# A nanobody against a Rhizobacter DUF2911 protein

The surface covered here is a set of strands and neighbouring loops on a DUF2911 domain-containing protein from Rhizobacter sp. OV335, with aromatic rings and glycines lying among charges of both signs. The binder is a 125-residue nanobody, numbered sequentially along its chain. Every structure is a prediction, and every statement about binding is inferred from those predictions without any measurement.

Target sequence, possibly one domain of the protein: MVGDVRGKQVQYKLESTRVLAGKFVELHMVDVQVPPRYEARVFIGADKTGKIFAHWLDSFGPEYSVPHGEGSVTSNQIEVRIPYPGGAFRDTFVFLPSSQEWTLTIDAEKAAGEWQHFAAYRLSRP

Starting nanobody: EVQLVESGGGLVEAGGSLRLSCVASGLTFSGRAMAWFRQVPGQEREFVSHISRGGSNTYYADSVKGRFTISRDNAKNAMYLQMNELKPDDTAVYYCAAGRVRRSPDFYPDDALFWGQGTQVTVSS

Folding the sequences together gives this model.
Amino acid sequence: MVGDVRGKQVQYKLESTRVLAGKFVELHMVDVQVPPRYEARVFIGADKTGKIFAHWLDSFGPEYSVPHGEGSVTSNQIEVRIPYPGGAFRDTFVFLPSSQEWTLTIDAEKAAGEWQHFAAYRLSRP
Amino acid sequence: EVQLVESGGGLVEAGGSLRLSCVASGLTFSGRAMAWFRQVPGQEREFVSHISRGGSNTYYADSVKGRFTISRDNAKNAMYLQMNELKPDDTAVYYCAAGRVRRSPDFYPDDALFWGQGTQVTVSS
């Protein structure tokens, strides 16, 4: 998992697994530095209608890991909005059939309807 | 009005120690991540350290790791920087900043909502 946060290059080890009786996919992201500077466990599931629910838990701690987000899936895209106090984050996962890879783009809300780039990643399977 | 006031700077010999304080008013201190930056005239502000609003997460620039310790006391609306084993290269104006940081170990200058006026630290050889 290679990309940027605020334009600065970053690399994480990423693992994707089905967990909790297959009700969620867990994305486990760990910064490749030793010791890691950042770690996240992201849980993504869908209800019977295909509505997406996402929980972003990270090494900033529990008070920074709420609330959960909600979103939707289209064709090759999952978009999730997490309405954090002080500004929402929008996480957009896009599947690229040609390369069999995902991209993740993260935008931070500056003002209602105004989004600023936060991060972009290419999610490659080694 | 939001104010961040740094204190505790001064002149110290290399190898010595100083403790900086940043006292906040006019904001909800316990709801903010806090950071220390430093600046030498003619250079960009350099990240030194930041601390999460609850104090459970601390981050340091590589140049200060192991020598500096950031802490906070939310009951006193204060953040501190204990600086040990000071080197001449640590000479700078030290600034307190308050902001919101999520999903990153870094506190970028653009994450700062408020800045203090700065306190001078001078380390002689």

Each trial mutates the parent, meaning the best design so far, and is compared with it. The first parent is the starting nanobody, which cannot be placed reliably on the target.

## The binder's CDR2 and CDR3 loops

Trial 1 combines R53S/N57Y in CDR2 with V101P/P105L in CDR3, and computed binding goes down. The set removes a positive charge, adds a ring and relocates a proline. Neither design has a dependable placement, so contacts cannot explain the loss.

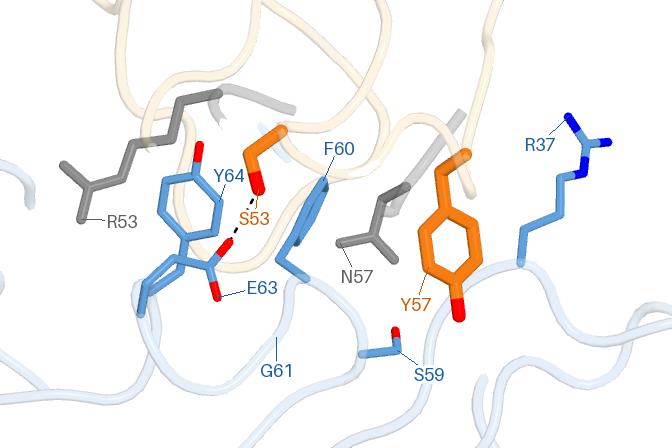
R53S and N57Y near target R37, F60, E63 and Y64, with old side chains in gray, new ones in orange and target residues in blue. Here and below, any dashes link polar atoms that lie close in one sampled model; the text counts only contacts that most of the models share.

Trial 2, R53K/R103K, ranks worse. Both loops keep their charge while trading arginine's broad, flat tip for lysine's compact amine. The binding mode remains unresolved.

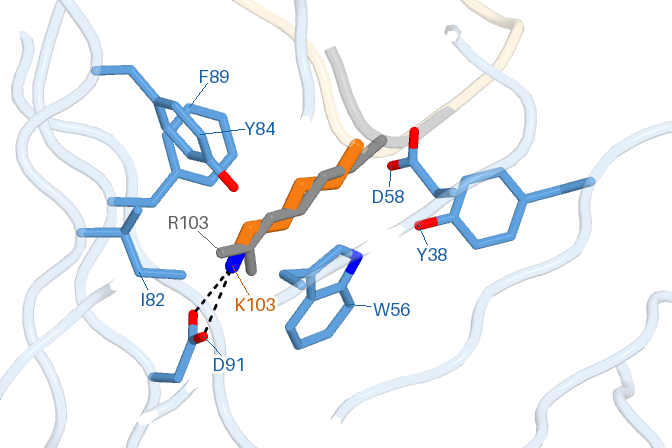
R103K from trial 2, with target W56, D58, Y84 and F89.

Trial 3 takes R103K alone and gives a poorer predicted binder. This conservative CDR3 change does not settle the nanobody on the target, and there are no trustworthy contacts to interpret.

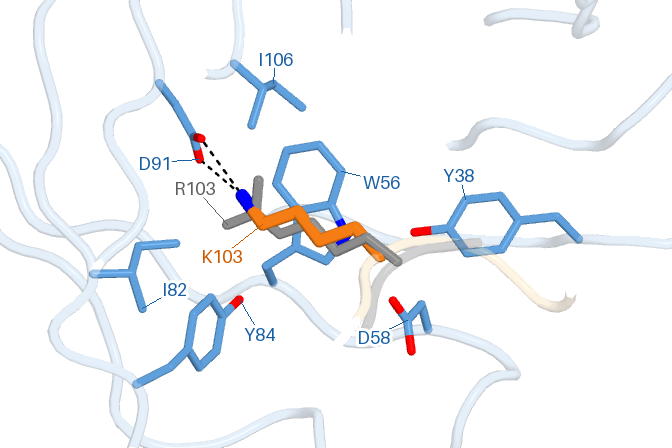
R103K from trial 3, with target Y38, W56, D58 and Y84.

In trial 4, S52A/S104L reduces predicted binding. A serine in each loop gives way to a nonpolar residue, but with the placement still uncertain, the cause is unknown.

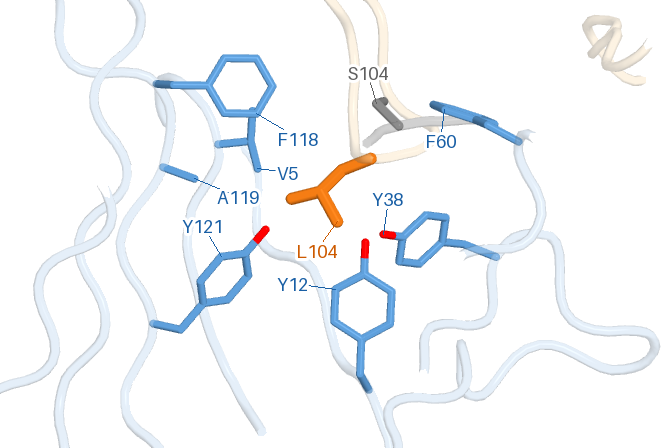
S104L with target V5, Y12, F60 and F118.

Trial 5, R53W, leaves predicted binding essentially unchanged. A large ring replaces a flexible positive side chain in CDR2 without producing a reliable complex. The starting nanobody remains the parent.

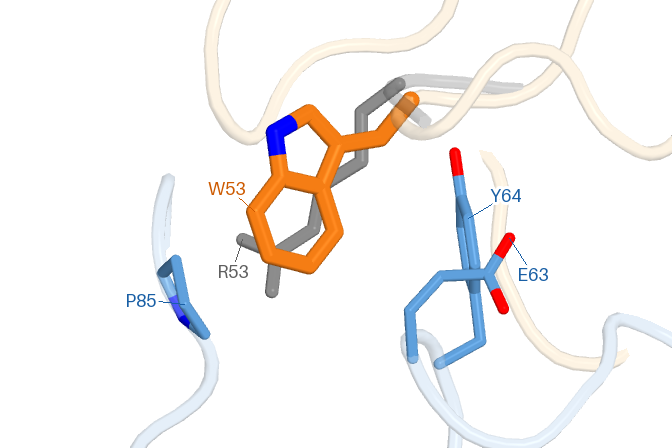
R53W with target E63, Y64 and P85, the old binder overlaid on the new pose.

Trial 6 pairs R53W/R103K, and computed binding goes up. A well-defined complex appears, with binder W53 resting against target Y64, Y84 and P85. Binder K103 lies among target F60, Y64 and Y84, forms a salt bridge with target D58, and hydrogen-bonds to Y84 and the backbone of Y64.

Lysine suits such a site because its hydrocarbon stem can run along rings while its amine reaches polar partners. Neither mutation helps alone, so the two probably stabilise this arrangement together. The pair becomes the parent.

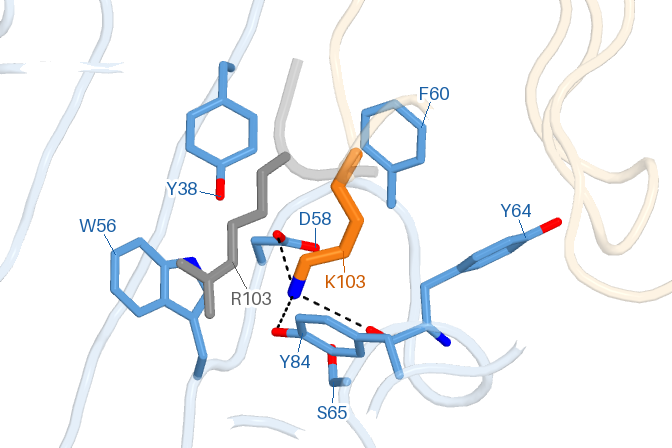
R103K from trial 6, with target D58, F60, Y64 and Y84.

With G31I/W53F/R100K/K103I, trial 7 ranks worse, and the defined complex disappears. In the parent, CDR1's G31 grazes target P85 and G86, while CDR3's R100 hydrogen-bonds to the backbone of target G86 and E109. Isoleucine at 103 cannot reproduce lysine's salt bridge or side-chain hydrogen bonds, and phenylalanine at 53 offers less surface than tryptophan. Either is a plausible cause, but no mutation here is isolated.

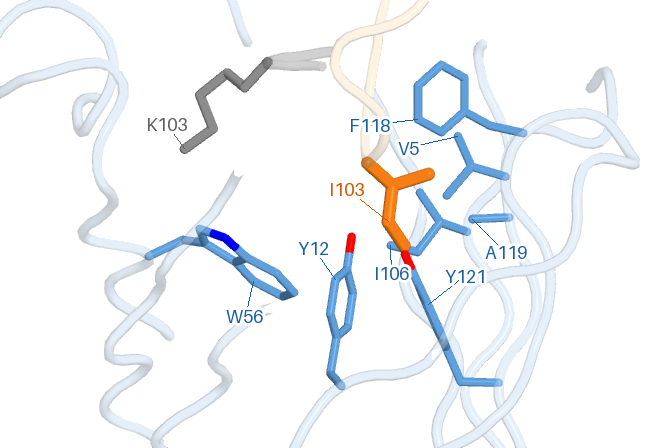
K103I with target V5, Y12, W56 and F118, the variant overlaid on the earlier design's pose.

## CDR3 beside target R37 and the G86 loop

Trial 8, P105E, improves predicted binding. The binder's proline merely leans on target R37, whereas glutamate forms a salt bridge with it, the likeliest source of the gain. CDR2 shifts too: binder S52 and W53 gain hydrogen bonds to target E63, while S52 leaves target F60 and Y64 and W53 leaves target Y84. E105 is carried forward.

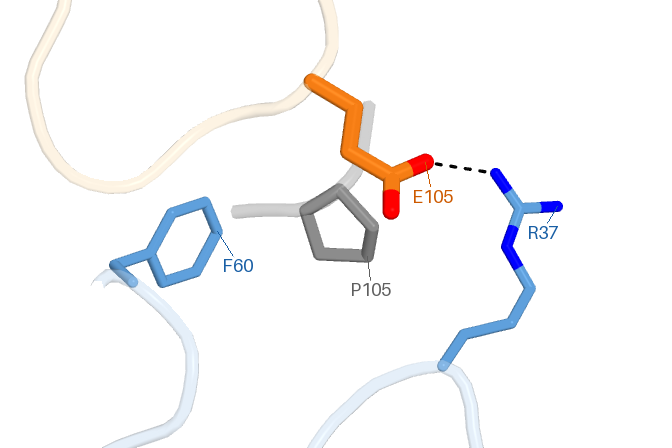
P105E with target R37 and F60.

R102V, in trial 9, makes a better predicted binder. The binder's arginine touches target Y64, G86, G87 and F89 and hydrogen-bonds to the backbone of G87, A88 and E109. Valine gives up those bonds but keeps the nonpolar contacts and adds target Y84.

Meanwhile, binder R100 exchanges a bond to the backbone of target K110 for a salt bridge with target E109. A compact hydrophobic residue may fit these rings and glycines better, leaving E109 available to R100. V102 joins the parent.

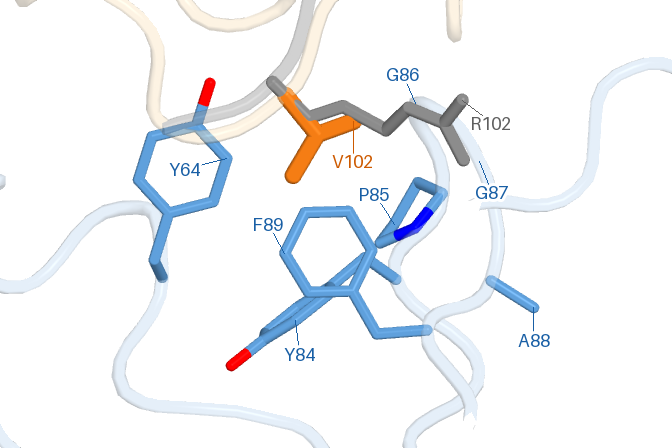
R102V with target Y64, Y84, G86, G87 and F89.

## CDR2 beside target F60, E63 and Y64

Trial 10, S52L, is expected to hurt binding. Leucine settles against target F60 and Y64 but cannot make serine's hydrogen bond to target E63. Binder W53 and G54 also let go of E63, with W53 regaining target Y84 and the G54 backbone bonding to target Y64. In this parent, the new contacts apparently do not repay the loss of the E63 network.

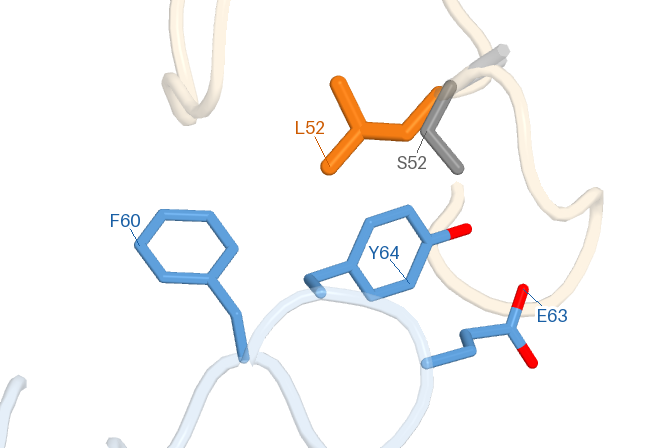
S52L with target F60, E63 and Y64.

In trial 11, S52L/S104D sends computed binding sharply down. CDR2 again moves from target E63 toward Y64. In CDR3, binder S104's hydrogen bond to target R6 becomes a salt bridge from D104, which also touches target F118. The charge pairing looks favourable, so the contacts do not explain the size of the drop.

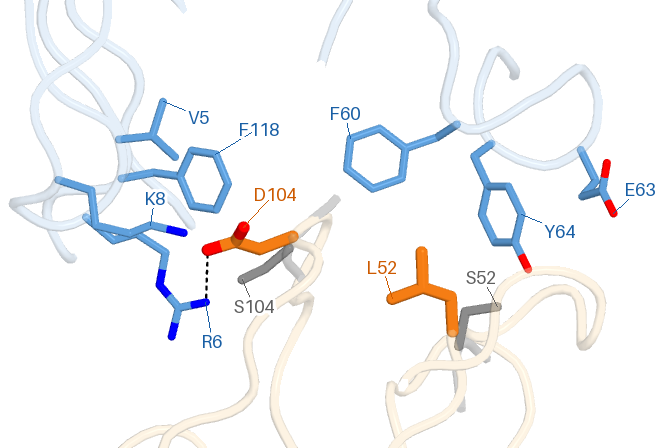
S104D and S52L with target R6, K8, F60, E63, Y64 and F118.

## CDR3 between target G86 and R6

Trial 12, V101G, ranks far worse. The binder's valine only brushes target R6, Y64 and G86, and glycine makes a backbone-to-backbone hydrogen bond with G86. However, binder R100 loses its salt bridge to target E109, and binder V102 leaves target Y64. Valine may be holding CDR3 in shape in this parent, a job that flexible glycine does poorly.

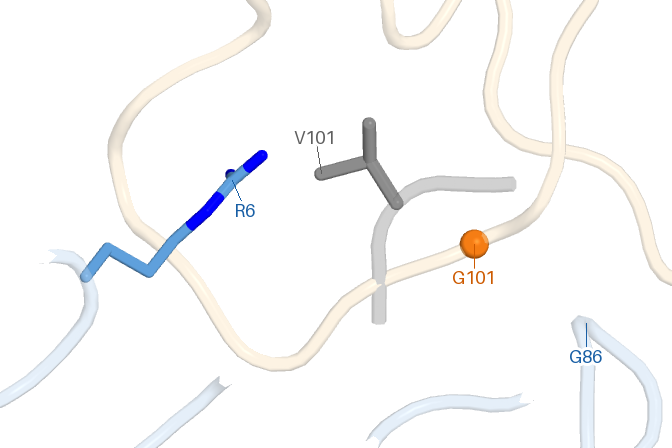
V101G with target R6 and G86.

Trial 13 joins V101G/S104D, and predicted binding is greatly reduced. Binder D104 forms salt bridges with target R6 and K8, while G101 only skims target G86. Binder R100 again loses target E109, and V102 again loses target Y64. The added charge pairs evidently do not compensate for the altered loop.

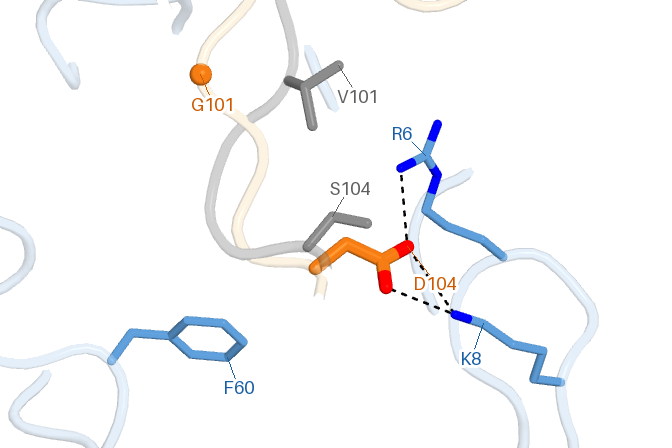
S104D and V101G with target R6, K8 and F60.

S104D alone, in trial 14, gives a poorer predicted binder. Aspartate bridges target R6 and K8, where serine hydrogen-bonds to R6. Yet binder V102 parts from target Y64 and Y84, and binder R100 loses its E109 salt bridge. In this setting, the acid may draw CDR3 toward the basic patch at the expense of its other contacts.

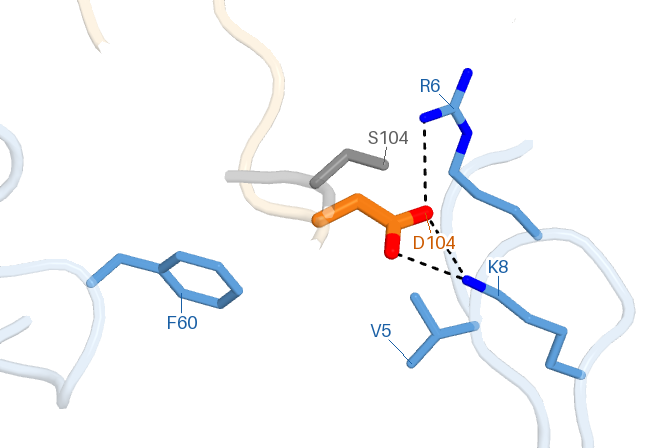
S104D with target V5, R6, K8 and F60.

## Around the rim of the interface

Trial 15, G55K/S56Y/E105D/D111W, ranks much worse, and the nanobody can no longer be placed with confidence. In the parent, binder G55 lies at the edge of target E63 and S56 hydrogen-bonds to it, while binder E105 and D111 pair with target R37 and R6, respectively. The mutations add bulk to CDR2, shorten one acid and remove the other. Several polar anchors are probably disturbed together, and their shares cannot be separated.

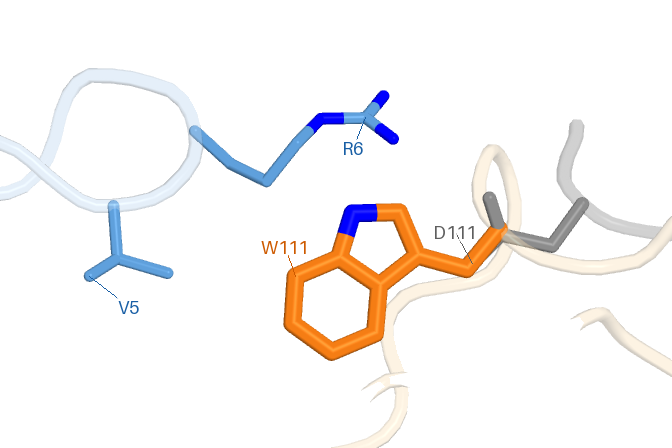
D111W with target V5 and R6.

In trial 16, Y59M/D106Y lowers computed binding steeply. Binder position 59 makes only glancing contact with target F60 as either residue. Binder Y106 keeps the backbone hydrogen bond to target R6 but simply rests against target K8, where aspartate makes a salt bridge. That missing charge pair is the likelier cause, though neither mutation is tested alone.

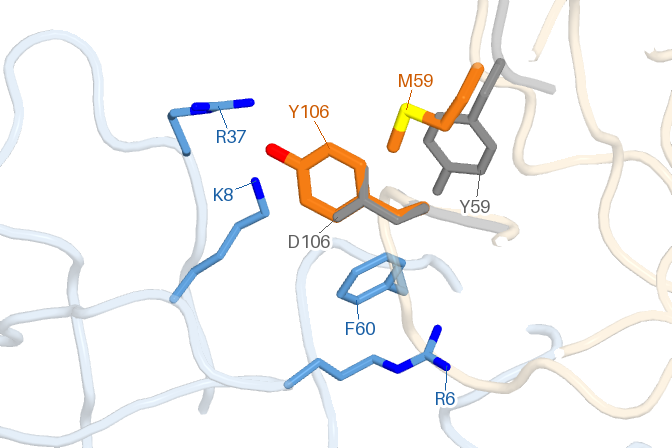
D106Y and Y59M with target R6, K8, R37 and F60.

Trial 17, R32Y/S52L/V101G/S104D, improves predicted binding. Binder L52 sits against target F60 and Y64, W53 regains target Y84, and the G54 and G55 backbones bond to Y64, while W53 and G54 release target E63. Binder G101 makes its backbone bond with target G86, and D104 pairs with target R6 and touches F118. Position 32, in CDR1, has no consistent target contact as arginine or tyrosine.

S52L, V101G and S104D each rank worse alone, as do the pairs containing S104D. They may need one another, or R32Y may reshape the loops indirectly. Neither R32Y alone nor the other three without it is tested, so the credit belongs to the whole set, which is kept.

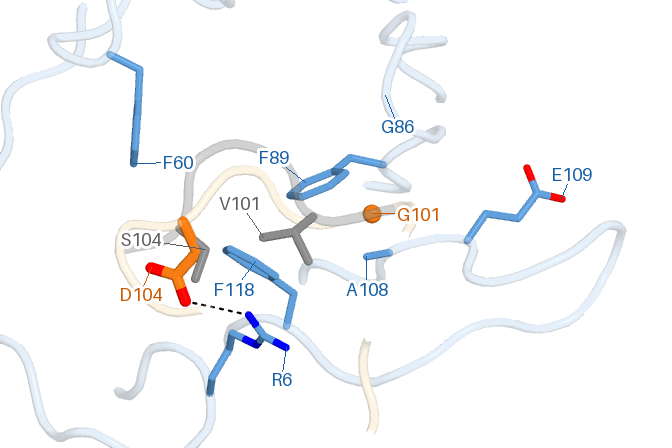
V101G and S104D with target R6, F60, G86, F89 and F118, the old binder overlaid on the new pose.

## The whole interface

The trial 17 design is the best overall. It carries R32Y/S52L/R53W/V101G/R102V/R103K/S104D/P105E, ranks far above the starting nanobody and has a confidently predicted interface.

Final nanobody: EVQLVESGGGLVEAGGSLRLSCVASGLTFSGYAMAWFRQVPGQEREFVSHILWGGSNTYYADSVKGRFTISRDNAKNAMYLQMNELKPDDTAVYYCAAGRGVKDEDFYPDDALFWGQGTQVTVSS

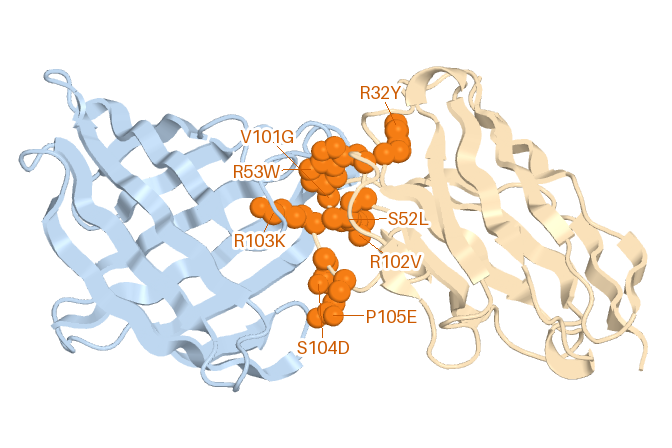
The final complex, with the target in pale blue, the binder in pale orange and side chains that differ from the start as orange spheres.

The predictions favour a binder anchored on the aromatic patch of target F60, Y64, Y84 and F89. Lysine at binder position 103 lies along these rings and reaches target D58, while tryptophan at 53 covers target Y64, Y84, P85 and G86. The two are favoured as a pair. Binder G54, G55 and S56 supply hydrogen bonds to target Y64, with S56 also holding E63, and a compact valine is preferred over arginine at binder 102.

The target's basic residues call for well-placed acids in the models: binder E105 for target R37, D106 for K8, and D111 for R6. Binder R100 and G101 follow the backbone of target P85 and G86. L52, G101 and D104 are favoured only in the full combination with Y32.

The predictions argue against adding those three piecemeal, and against sets of mutations that remove the lysine at 103, crowd the CDR2 turn or swap the CDR3 acids for aromatics. A new salt bridge or hydrogen bond is not by itself expected to help, because the same mutation can cost contacts elsewhere in the loops.